# Changes to a minibinder against a Burkholderiales DUF4242 domain-containing protein

Target, a DUF4242 domain-containing protein from Burkholderiales: MAQQRFVIEREIPGASQMSAEQLRDASRKSNAVLKSMGTDIQWVQSYVAGDKIYCVYNATSESLIREHAQKSGFPANRITPVAAMLDPTTAFNSK

Starting minibinder: QSAGLRFFLKMLKLFDRLDEGDIAEADKIEAEGRAIMAKESGSTAEIIRRQYYAQIADRRRKAAQ

This is the structural model for those sequences.
């Protein structure tokens, strides 16, 4: 099945105060859950900013994103499918 | 660290202990987390408490089966 990309907003008050160790521990938890869920979901990258963590995942369905959140205990306050990805080279795309 | 962040981190550990069946340690962590949030007020604190307390109850039901 085709994978789709999602942005997940996780509201975690004080997220930007997390230490490197705390971020490492959270990442280990996410990886352990993902290992149990197979290859229909992948963590791409996350950005810790303000009181949120913005996570980018590929998955074959939104329900897998919700399952990962339930198993990990991480909040998934908003899950939004990605419509487009842009970077500086987009300006040079033909038509 | 903020009370909300300390509570969030406690809840992740609590969920792990419940999933592992370590009820004695889970009880200790839950008491610590509830003590952190008992001092917090406002709509954000209430939303956080409601969300996590429901997840705790669900995981405890599963652990008791």
């Amino acid at each position: 099945m085709a994978q789709q990309r999602f942005v997940i907003e996780r509201e975690i008050p004080g997220a930007s105060q997390m230490s490197a160790e705390q971020l490492r521990d959270a990442s280990r938890k996410s990886n352990a859950v993902l290992k149990s869920m197979g290859t229909d979901i992948q963590w791409v990258q996350s950005y810790v900013a303000g009181d949120k963590i913005y996570c980018v995942y590929n998955a074959t369905s939104e329900s897998l994103i919700r399952e990962h959140a339930q198993k990990s205990g991480f909040p998934a306050n908003r899950i939004t499918p990605v419509a487009a990805m842009l970077d500086p080279t987009t300006a040079f795309n033909s038509k | 660290q903020s009370a909300g962040l300390r509570f969030f981190l406690k809840m992740l550990k609590l969920f792990d202990r419940l999933d592992e069946g370590d009820i004695a340690e889970a009880d200790k962590i839950e008491a610590e987390g509830r003590a952190i949030m008992a001092k917090e007020s406002g709509s954000t604190a209430e939303i956080i408490r409601r969300q996590y307390y429901a997840q705790i109850a669900d995981r405890r039901r599963k652990a008791a089966q």

All structures and binding outcomes here were computed, and none was measured experimentally.

## Trial 1: S2V+F8L+L9S+F15Y

This variant was a far poorer predicted binder than the start. It could not be placed reliably on the target. Binder F8 had rested against target I12 and F74, and binder L9 against target Q22, so shrinking both may have removed useful packing.

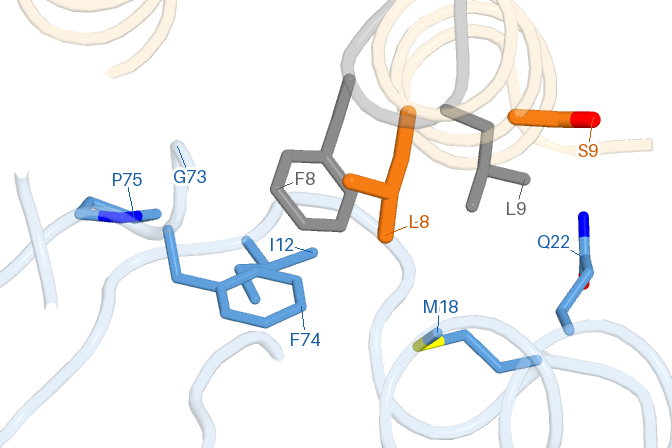
F8L and L9S are shown near target I12, Q22 and F74, with old side chains gray, new ones orange and target residues blue. The close-ups each come from a single predicted structure, whose polar contacts are dashed; only those that persist from model to model count as bonds in the text.

## Trial 2: L5V

L5V outperformed the start in silico and became the best design so far. In helix 1, valine kept the backbone hydrogen bond to target P13 and the packing against G14 and M18, giving up Q17. Binder S2 gained a hydrogen bond to the target P13 backbone and binder F8 reached target M18 and A26, although binder R59 lost its bond to target Q70. The shorter side chain perhaps let the helix settle closer.

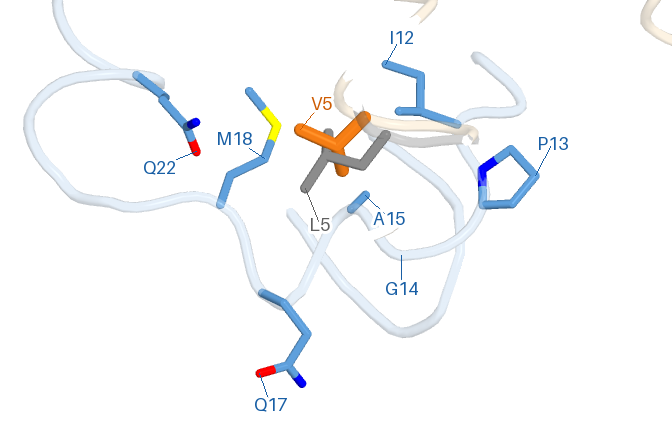
L5V is shown beside target P13, G14, Q17 and M18.

## Trial 3: V5A+K62R

The pair was predicted to be strongly deleterious. No dependable binding mode emerged. Alanine may have been too small to cover target G14 and M18, but binder K62, which had hydrogen-bonded to target Q70, changed too.

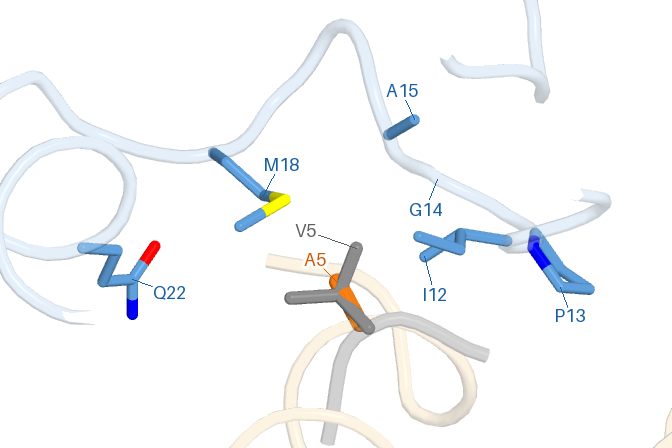
V5A appears with target P13, G14 and M18.

## Trial 4: V5L+D16T+D19F+Q55N

This set underperformed the best design so far in silico. Binder F19 found target A32, V33 and S36, but the salt bridges from binder D16 and D19 to target K29 both vanished, as did the bond from binder Q55 to the target F74 backbone. Undoing the favorable L5V probably contributed.

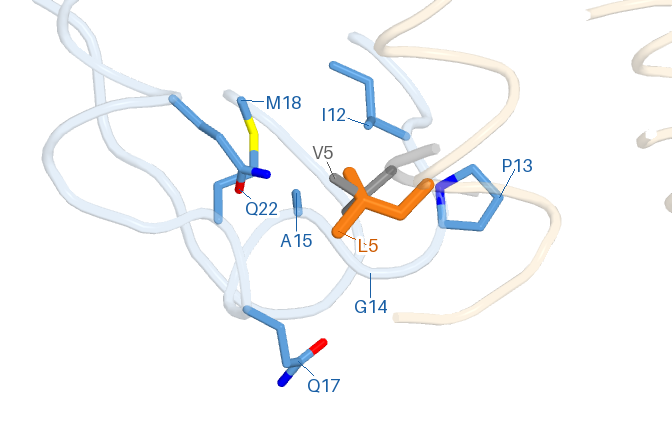
V5L is drawn with target G14, Q17 and M18.

## Trial 5: F8L+L12I+I48V+R59V

These changes gave a much poorer predicted binder. Its position on the target was uncertain. Binder F8 and L12 had shared target A26 and F74, and reshaping both plausibly disrupted that hydrophobic patch.

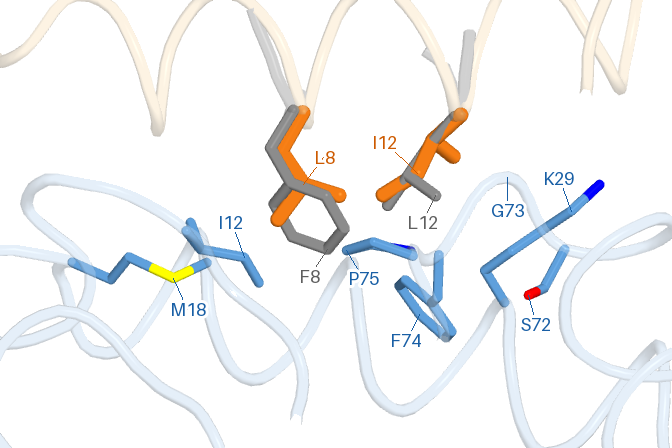
F8L and L12I are shown among target I12, M18, G73 and F74.

## Trial 6: F8Q+F15Y+Q51L+Q55Y

In silico, the combination underperformed badly. It yielded no trustworthy complex. Possible causes included placing a polar amide where binder F8 had met nonpolar target residues, and replacing binder Q51 and Q55, which had hydrogen-bonded to target N77 and the F74 backbone.

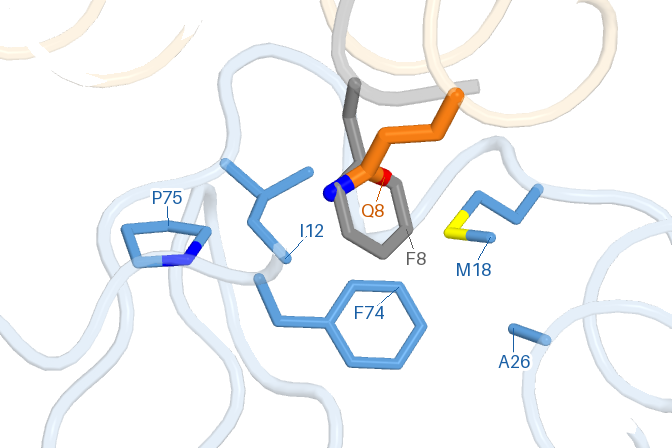
F8Q appears near target I12, M18, A26, F74 and P75.

## Trial 7: Q55L

Q55L was predicted to be roughly neutral and was not kept. This helix 3 position traded its hydrogen bond to the target F74 backbone for packing against target A69, Q70 and G73. Binder Y52 switched backbone partners from target E11 to G73. Gains and losses apparently balanced.

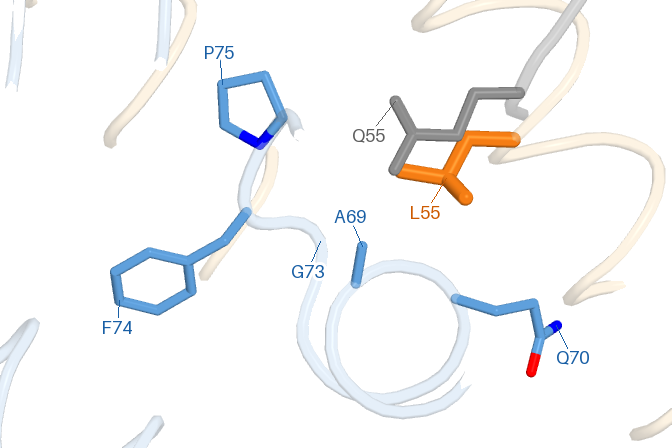
Q55L is drawn beside target A69, Q70, G73 and F74.

## Trial 8: Q1N

Q1N made a poorer predicted binder. One methylene shorter, the binder's N-terminal side chain seemingly could no longer reach target Q22 for a hydrogen bond, and only grazed it. Binder Y52 also lost its bond to target E11.

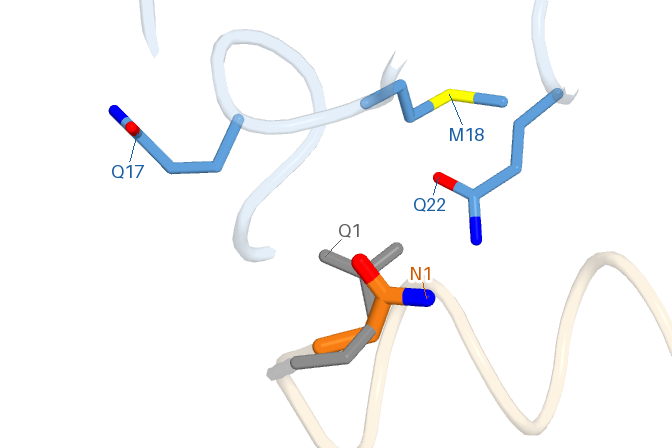
Q1N is shown with target Q17, M18 and Q22.

## Trial 9: D16T+Y52F

Together these changes were predicted to be beneficial, and both were carried forward. Binder T16 hydrogen-bonded to target K29 in place of a salt bridge. Binder F52, lacking the hydroxyl, lost its bond to the target E11 backbone but stayed against P75, while binder F15 gained contact with target K71. These contacts did not clearly explain the improvement.

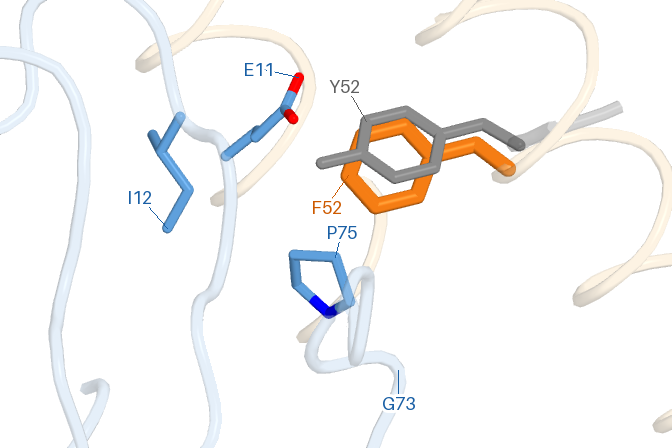
Y52F appears beside target E11 and P75.

## Trial 10: K13D+D19F+E40Y+Q55N

This variant was a far better predicted binder and became the best design so far. Binder F19 covered target A32, V33 and S36, while binder D13 took over the salt bridge to target K29 from position 19. Binder N55 hydrogen-bonded to the target Q70 backbone and binder S43 to target E11, whereas Y40, in a binder loop, only brushed target P13.

Trial 4 had also included D19F and Q55N. Preserving a salt bridge may have made the difference here, but the designs also differed at binder positions 5, 40 and 52.

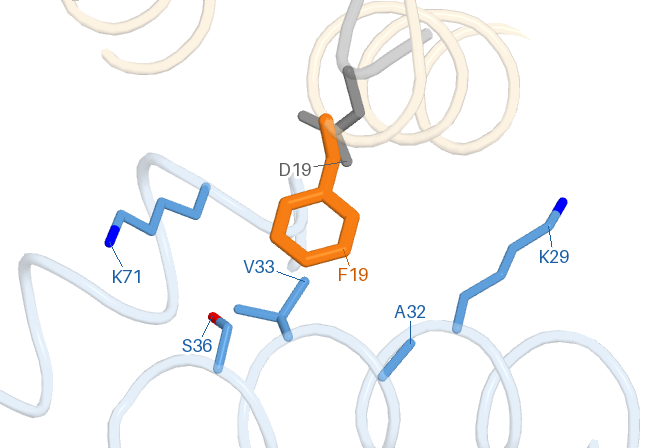
D19F is shown with target K29, A32, V33 and S36.

## Trial 11: V5I+F15Y+Y40F+I48V

The set was predicted to be highly deleterious. Binder I5 reached target Q17 but lacked the backbone hydrogen bond to P13. Binder S43 lost its bond to target E11, and binder D13 approached the like-charged target D25. These conservative changes may have collectively shifted the binder.

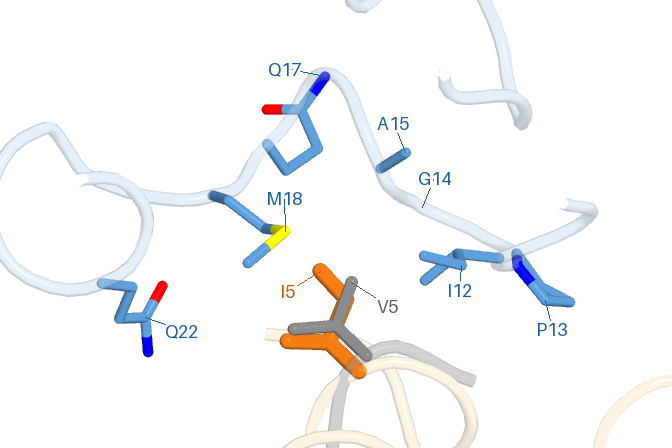
V5I is drawn near target P13, G14, Q17 and M18.

## Trial 12: F8W+F15H

A much poorer predicted binder resulted from this pair. No reliable placement was found. Tryptophan may have been too bulky for the site around target I12, M18, F74 and P75, or histidine may have covered target Q70, S72 and G73 less well.

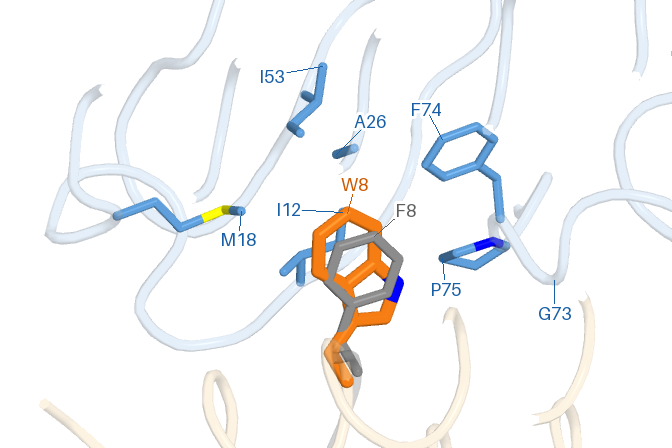
F8W appears among target I12, M18, F74 and P75.

## Trial 13: F8Y+L12F

This pair underperformed by a wide margin in silico. Binder Y8 kept the same partners, and binder F12 lost only target G73, so the contacts explained little. A buried hydroxyl or crowding between neighboring rings could have been responsible.

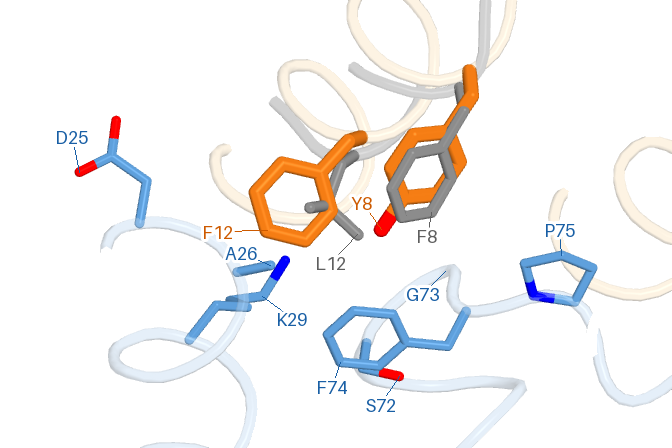
F8Y and L12F are shown with target A26, K29, G73 and F74.

## Trial 14: Q1E+F19I

The predicted effect was strongly deleterious. Binder I19 made only glancing contacts, suggesting that it lacked the ring's reach across target A32, V33 and S36. Binder E1 kept its hydrogen bond to target Q22 but lost the one to Q17, and binder S43 and T44 lost theirs to target E11.

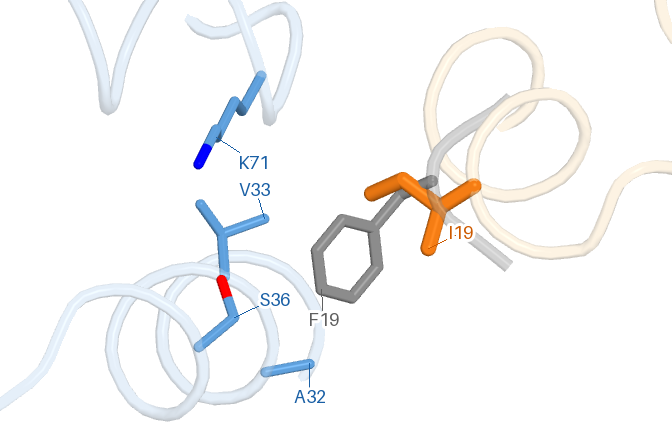
F19I is drawn beside target A32, V33, S36 and K71.

## Trial 15: V5L+F19D+Y40E+N55Q

These reversions produced a far poorer predicted binder. The complex could not be modelled with confidence. Aspartate removed the ring that had covered target V33, and leucine at binder position 5 had already ranked below valine, so both may have contributed.

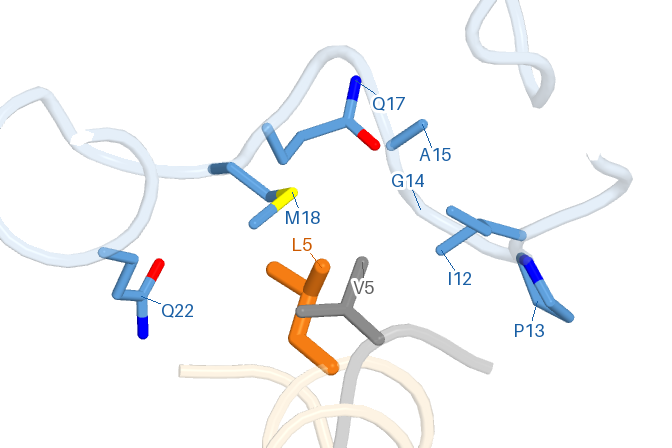
V5L is shown near target P13, G14 and M18.

## Trial 16: V5L+L12Q+T44P+D58E

The variant underperformed in silico. Binder Q12 hydrogen-bonded to the backbone of target S72 and G73 but gave up packing against A26 and K29. Binder P44 packed against target E11, P13 and P75 without threonine's hydrogen bond. Binder Q1 and L9 lost target Q22, and binder F8 lost target M18. The new contacts apparently did not compensate.

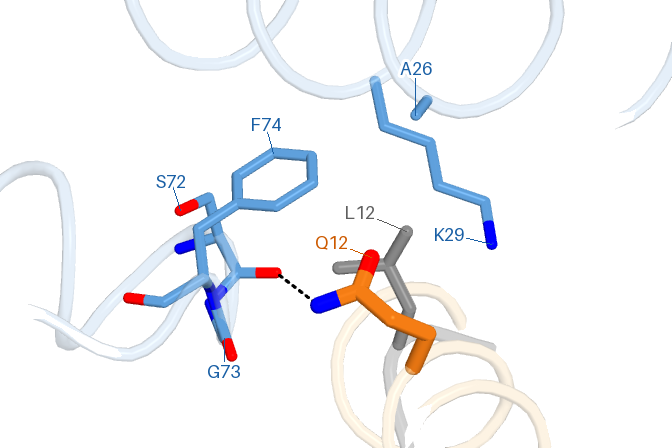
L12Q appears with target A26, K29, S72 and G73.

## Trial 17: L9I+F15E+S43D+N55Q

This combination was predicted to be severely deleterious. Its binding mode was unresolved. Glutamate replaced a ring that had lain over target Q70, S72 and G73, and aspartate replaced a hydrogen-bond partner of target E11, so lost packing and charge repulsion were both plausible.

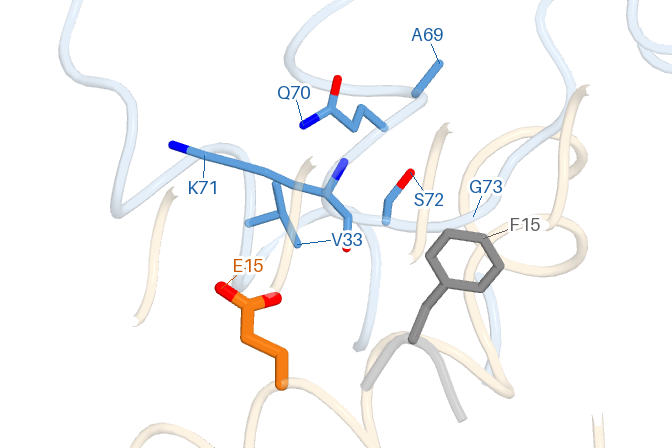
F15E is shown near target Q70, S72 and G73, with the variant laid onto the earlier design's pose.

## The final design

The overall best came from trial 10 and carried L5V+K13D+D16T+D19F+E40Y+Y52F+Q55N. It was a far better predicted binder than the start, with a confidently modelled interface.

Final sequence: QSAGVRFFLKMLDLFTRLFEGDIAEADKIEAEGRAIMAKYSGSTAEIIRRQFYANIADRRRKAAQ

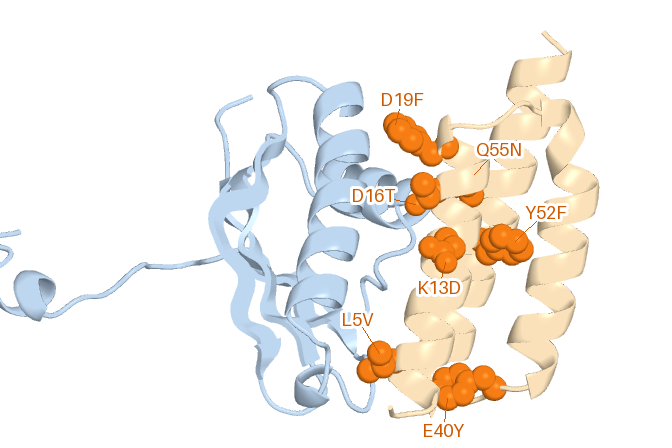
The final complex is shown with the target pale blue, the binder pale orange and side chains that differ from the start as orange spheres.

## What the predictions favored

The predictions favored a hydrophobic face on binder helix 1: V5 against target G14 and M18, F8 and L12 around target F74, F15 over target G73, and F19 against target A32, V33 and S36. Alongside it, acidic binder D13 paired with target K29. Only valine over leucine at position 5 was an isolated gain.

Polar side chains supplied the surrounding hydrogen bonds. Binder Q1 reached target Q22, where asparagine fell short. In helix 3, binder S43 and T44 engaged target E11, while binder Q51 and N55 bonded to the target backbone, although leucine had been tolerated at position 55.

The predictions disfavored variants that resized or added polarity to binder F8 and L12, replaced F15 or F19, departed from V5, or put an acid near target E11. Because those changes came in groups, their individual costs remained uncertain.